A protein surface that mixes charged side chains with oily ones asks two things of a binder at once. The oily groups need to be covered, while any charge that loses its water needs a polar partner in return. This site on holo-[acyl-carrier-protein] synthase from Bullifex posed that problem, with arginines and a glutamate among the leucines and phenylalanines of its helices, and a loop alongside. The binder was a 121-residue nanobody. All structures and binding effects here, however plausible, were predicted and not measured.

Target sequence: MLSTGIDIVKNSRFDNISDRLRDHLFTDYEIENSNGKSEYYASRFASKEAFVKALGTGFIKNITPKCIEVRKNSNNQPYLVLTKDILDMIGSREVSLSISHEKEYSVAMVVIS

Starting nanobody: QVQLQESGGGLVQAGGSLRLSCAASRSLFRALFLNWYRQPPGMQRELVATIIDGVRTKYADSVKGRFTISRDRARNTVYLQMNSLKPEDTGVYYCNAAFFDRAEIDLYEYWGQGTQVTVSS

Numbering is sequential along each chain and follows no antibody scheme. At the start, the nanobody's CDR3 loop laid F100, I105 and L107 against the target's helices, paired R102 with target E49, and hydrogen-bonded to target R13 through the backbone of A103. Target R20 lay against binder F33 and made hydrogen bonds with N35, Y37 and T50, while binder L32 rested on target H24. A script chose the swaps, all in the nanobody, and each candidate was built from and compared with the best so far, the working design.

The first candidate, D53Q+F100Y, was strongly disfavored by the calculation. In CDR2, D53 had only grazed target H24 and T64, whereas F100 had covered target L21, L25 and F45. No reliable complex emerged, so neither swap could be singled out.

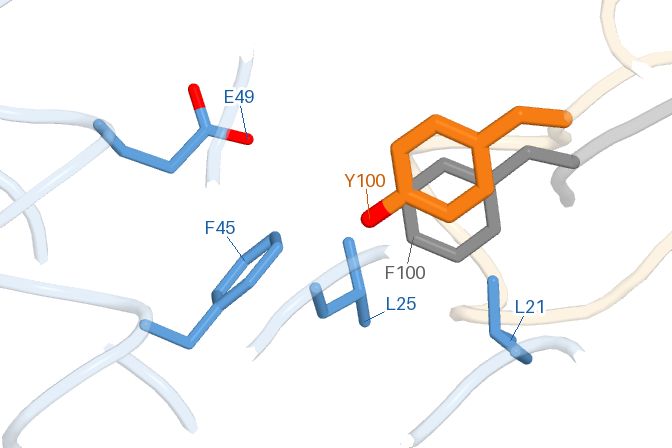
F100Y near target L21, L25, F45 and E49, with the old side chain in gray, the new one in orange and target residues in blue. Throughout, dashed lines are the polar contacts of just the one model drawn; the text goes by what most predictions agree on, which may be fewer bonds.

With D53Y alone, computed binding fell sharply. A small acid at the edge of target H24 and T64 became a large ring, and the nanobody could no longer be placed with confidence. The ring may have been too bulky for that spot.

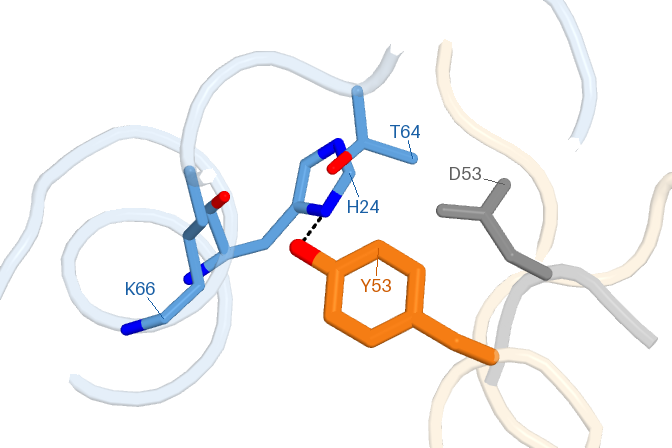
D53Y beside target H24, T64 and K66.

F100Y+D106K was favored by the calculation and became the working design. Y100 stayed on target L21 and L25 but left F45, K106 brushed L21 as lightly as D106 had, and binder Y37 lost its hydrogen bond to target R20. These contacts did not explain the gain, which could have come from the added hydroxyl, the reversed charge or both.

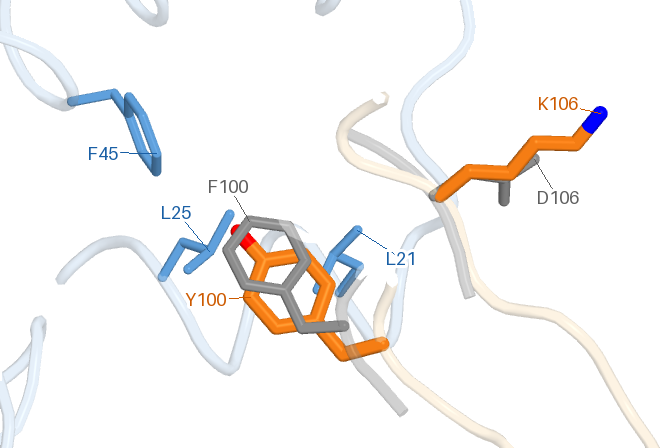
F100Y+D106K with target L21, L25 and F45.

Next came F33Y+T50Y, and computed binding dropped steeply. Both original residues had served target R20, F33 by lying against it and T50 through a hydrogen bond. The candidate had no dependable pose, perhaps because two enlarged side chains crowded the arginine.

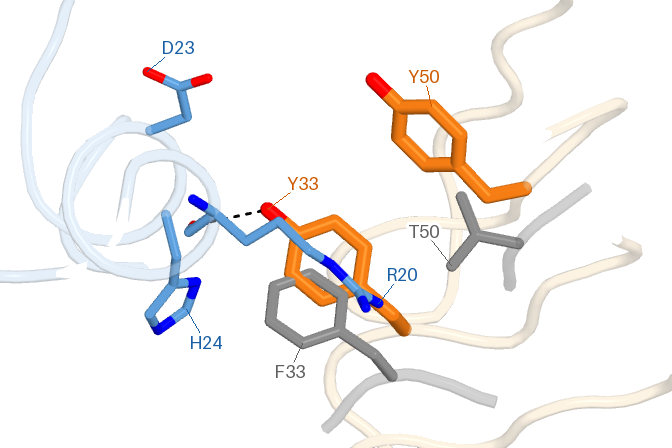
F33Y+T50Y around target R20, D23 and H24.

The calculation disfavored D53Q+R56I. Q53 settled against target H24 more fully than the aspartate had, but I56 found no lasting partner where R56 had skimmed that same histidine. This small exchange of contacts gave no clear reason for the decline.

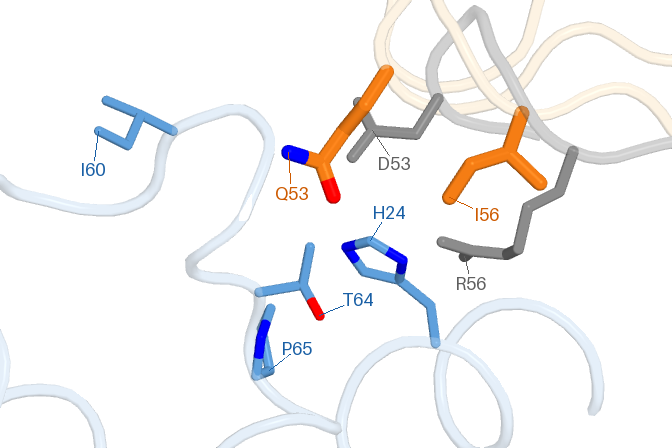
D53Q+R56I near target H24, I60, T64 and P65.

N35Q lengthened a CDR1 side chain by one carbon, and computed binding went down. The glutamine still hydrogen-bonded to target R20, but binder T50 no longer did. The arginine instead gained a hydrogen bond from Y37, packing from L107 and a salt bridge with E109. The longer amide seemed to have rearranged the partners of R20 into a less suitable set, despite the new contacts.

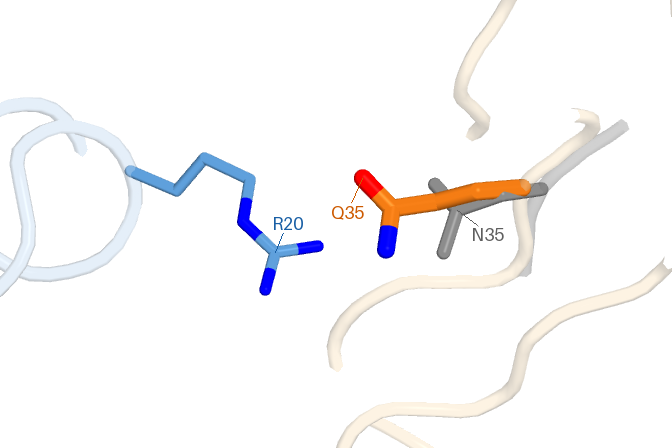
N35Q next to target R20.

D53F+K106S was heavily disfavored by the calculation. Both positions had been only lightly engaged, D53 with target H24 and T64 and K106 with L21, yet no convincing complex formed. The result echoed the earlier ring at position 53, although removing the lysine could also have mattered.

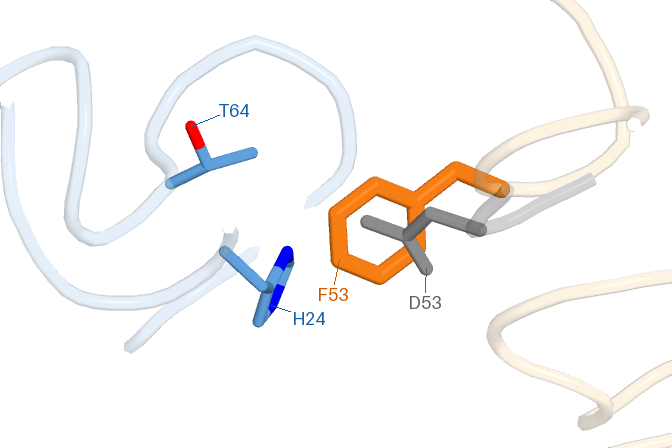
D53F beside target H24 and T64.

For L32R+L107Q, computed binding went far down. L32 had rested on target H24 and L107 on target L21, and the replacements yielded no trustworthy pose. Charged and polar groups are costly to take out of water, which may have made them poor substitutes for these leucines.

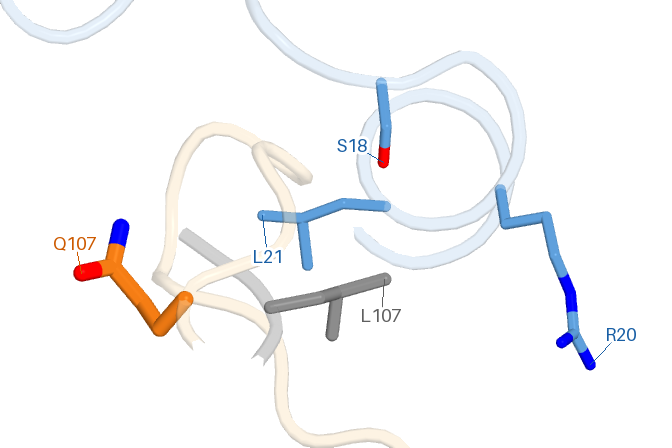
L107Q, overlaid on the working design's pose, with target S18, R20 and L21.

Y100G+K106R also brought a large fall in computed binding. Arginine preserved the charge at position 106, but glycine removed the ring covering target L21 and L25 and would have made CDR3 more flexible. That looked the likelier cause, though no secure pose was available to check.

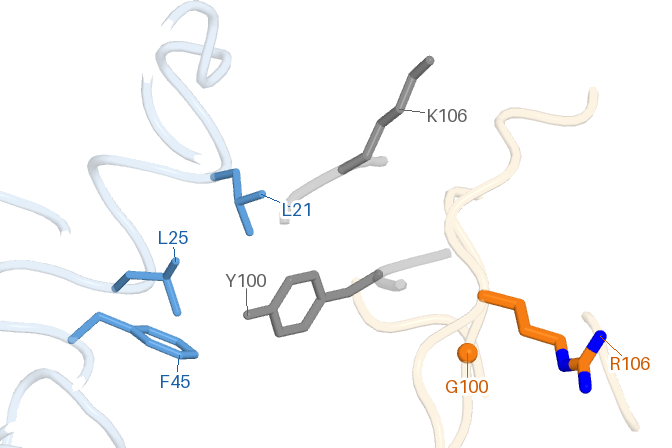
Y100G+K106R, overlaid on the working design's pose, with target L21, L25 and F45.

The calculation strongly disfavored D53N+I105Y. Binder I105 had nestled among target R13, F14, I17 and F45, and the candidate could not be placed reliably. A long ring with a polar tip may not have fitted where the compact isoleucine did, but the loss of charge at position 53 was not tested separately.

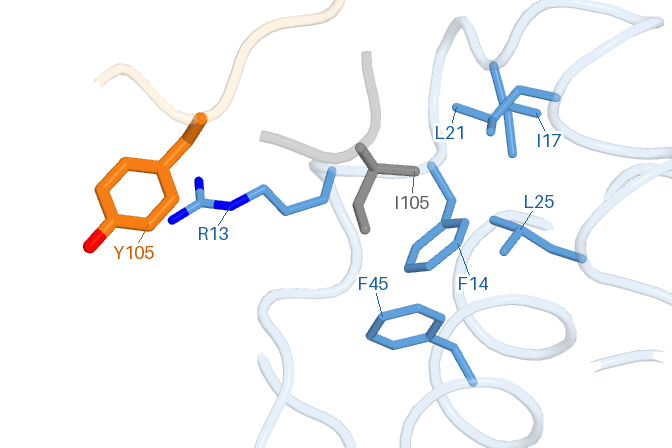
I105Y, overlaid on the working design's pose, among target R13, F14, I17, L21, L25 and F45.

F33L was enough by itself to send computed binding sharply down. The phenylalanine had lain against target R20, and with leucine the pose became uncertain. An aromatic face can interact with the flat, charged end of an arginine, so greasiness alone was probably insufficient here.

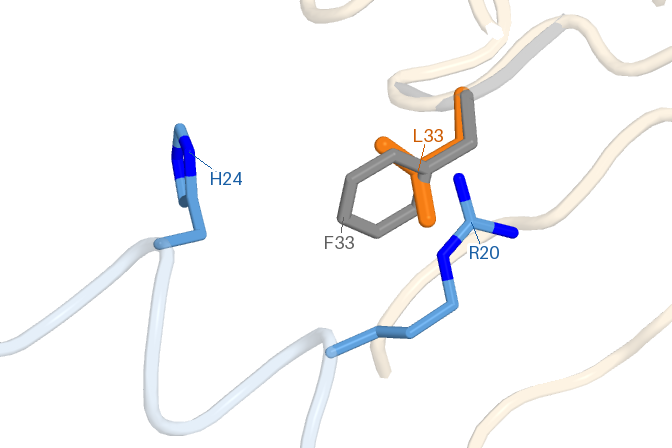
F33L, overlaid on the working design's pose, near target R20 and H24.

R56K+Y100F left computed binding about the same, and the working design was retained. K56 lost the faint touch on target H24, while F100 reached target F45 again. Binder Y37 recovered its hydrogen bond to R20, and E104 formed a salt bridge with target R13. Either ring thus appeared acceptable at position 100, unless the two swaps had offsetting effects.

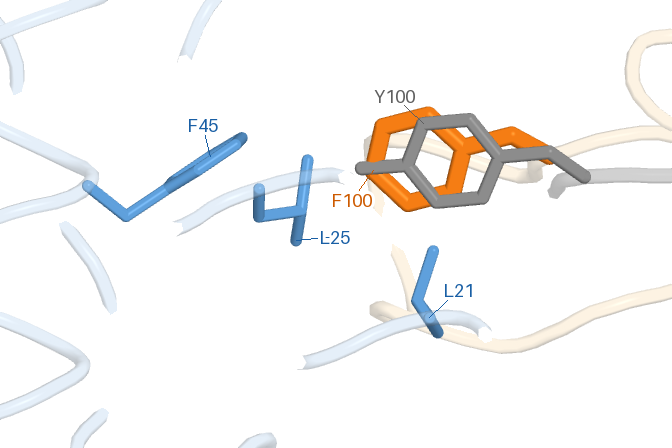
Y100F with target L21, L25 and F45.

Y100L+A103E was disfavored by the calculation. L100 reached target L21 but not L25, and binder L107 came away from L21, although the Y37 bond to R20 returned. E103 kept the hydrogen bond to target R13, as expected for one made by the backbone, but added no salt bridge. Thinner cover over the target's leucines was a plausible cause.

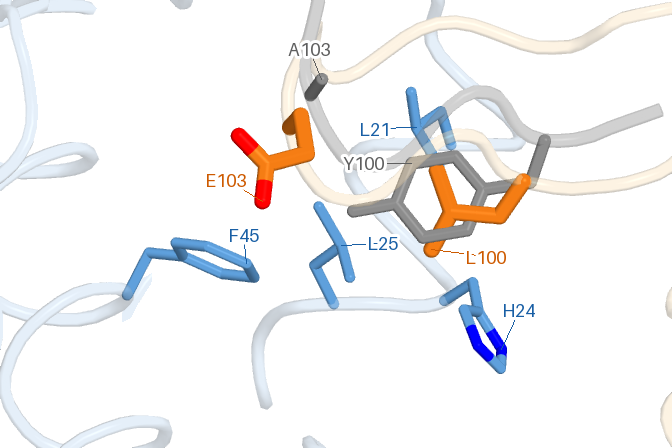
Y100L+A103E near target L21, H24, L25 and F45.

With Y100V+E104D, computed binding plunged. Both side chains became shorter, one where it had covered target L21 and L25 and the other where it had just reached R13. No credible pose remained. The result fitted a need for a ring at position 100, though every non-aromatic replacement there had come with a second swap.

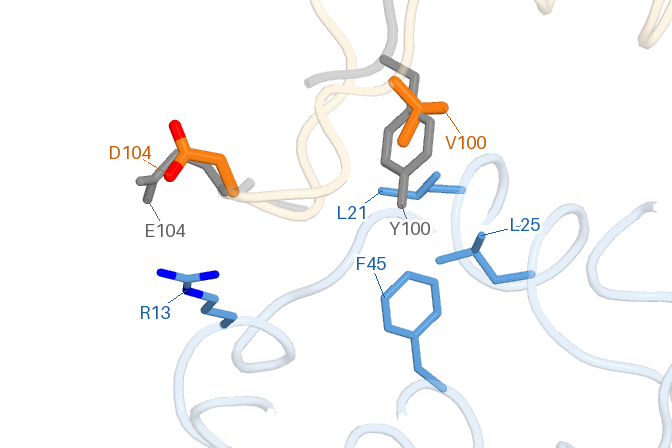
Y100V+E104D with target R13, L21, L25 and F45.

F29D+D53Q raised computed binding, and both swaps were carried forward. Q53 again leaned on target H24, and binder E104 gained a salt bridge to target R13. Position 29 in CDR1 had no persistent target contact before or after, so any contribution was presumably indirect, perhaps through loop shape or overall charge.

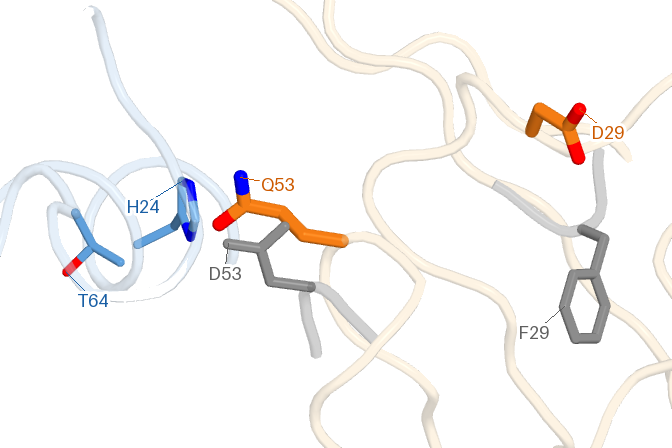
F29D+D53Q, with target H24 and T64 drawn.

R56I, now on its own, was favored by the calculation and joined the working design. The arginine had by then lost steady contact with the target, whereas isoleucine lay against N62 in the target's loop. Q53 gained hydrogen bonds to the backbone of target K61 and I63, and binder F33 extended its contact to H24. Removing a long, positive side chain near target K61 may have let CDR2 settle closer. This candidate differed from the disfavored D53Q+R56I one only by F29D, which suggested that position 29 mattered even without touching the target.

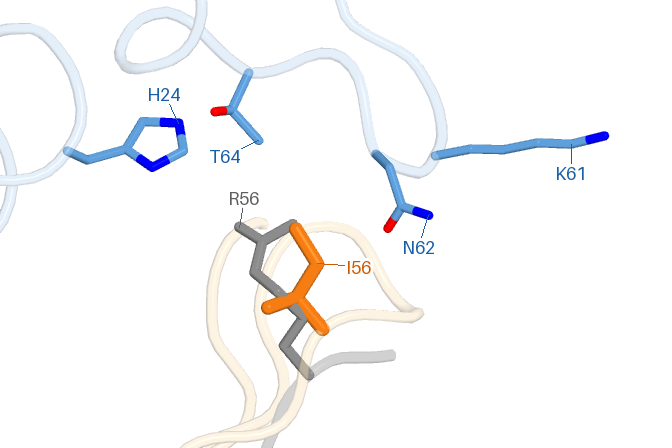
R56I with target H24, K61, N62 and T64.

Computed binding fell a long way with F33M+V55I. F33 had covered target R20 and H24, and V55 had sat against target K61, but the new pair gave no well-defined complex. Losing the ring had already been costly in F33L, although the extra bulk at position 55 might have contributed.

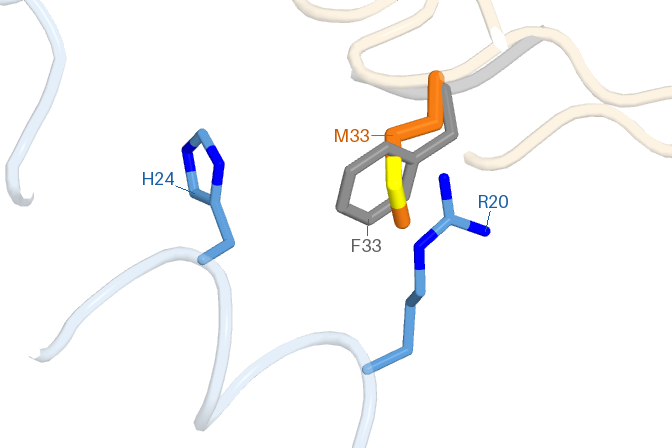
F33M, overlaid on the working design's pose, near target R20 and H24.

Q53D+K106N was strongly disfavored by the calculation. D53 made neither backbone hydrogen bond and merely grazed target H24, while N106 brushed L21 much as the lysine had. Binder F33 also parted from H24, V55 from K61 and L107 from R20. Aspartate is shorter than glutamine and lacks its donor amide, which could explain the loosening, but the lost charge at position 106 remained a possible factor.

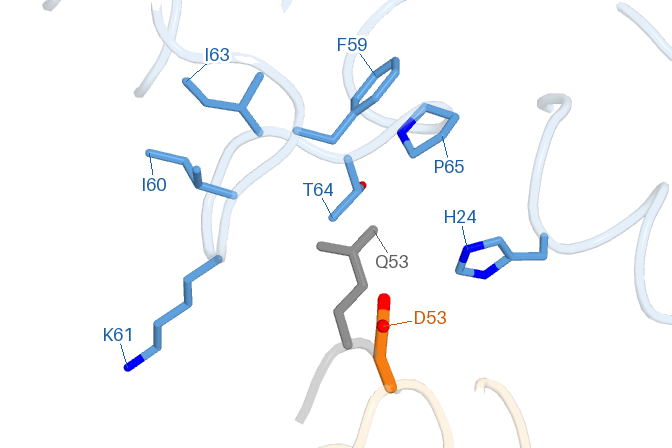
Q53D with target H24, F59, I60, K61, I63, T64 and P65.

The best design overall carried F29D+D53Q+R56I+F100Y+D106K. It had a confidently modelled interface, and its computed binding was far above that of the starting nanobody.

Final nanobody: QVQLQESGGGLVQAGGSLRLSCAASRSLDRALFLNWYRQPPGMQRELVATIIQGVITKYADSVKGRFTISRDRARNTVYLQMNSLKPEDTGVYYCNAAFYDRAEIKLYEYWGQGTQVTVSS

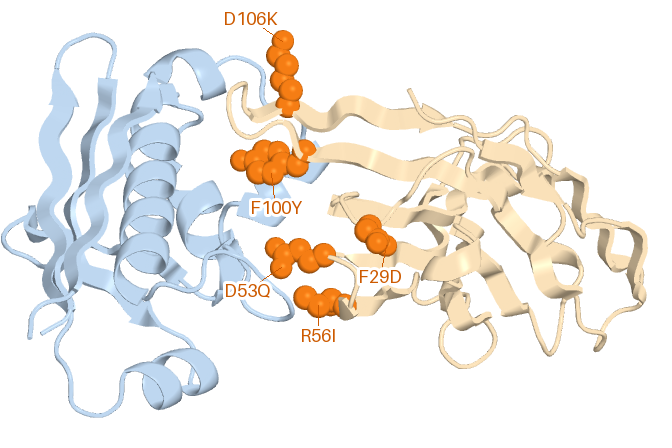
The whole final complex, with the target in pale blue, the binder in pale orange and side chains that differ from the start as orange spheres.

On the target's helices, the predictions favored a binder with an aromatic ring at position 100, tyrosine or phenylalanine, over L21. The rest of that CDR3 face held a compact hydrophobe at 105 among target R13, F14, I17 and F45, a leucine at 107, R102 opposite target E49, and a backbone hydrogen bond from 103 to target R13. Around target R20, they favored phenylalanine at 33 with the short polar side chains N35 and T50, and a leucine at 32 against nearby H24.

Along the target's loop, the predictions favored glutamine at 53 to reach the backbone, valine at 55 against K61 and isoleucine at 56 against N62. The glutamine and isoleucine were favored only with D29 and K106 present, so those two are worth keeping despite their scant contact. The changes to avoid, several judged only in pairs, were rings at 53, small or non-aromatic residues at 100, polar replacements for the contacting leucines, extra bulk at 105 or around target R20, and loss of the phenylalanine at 33.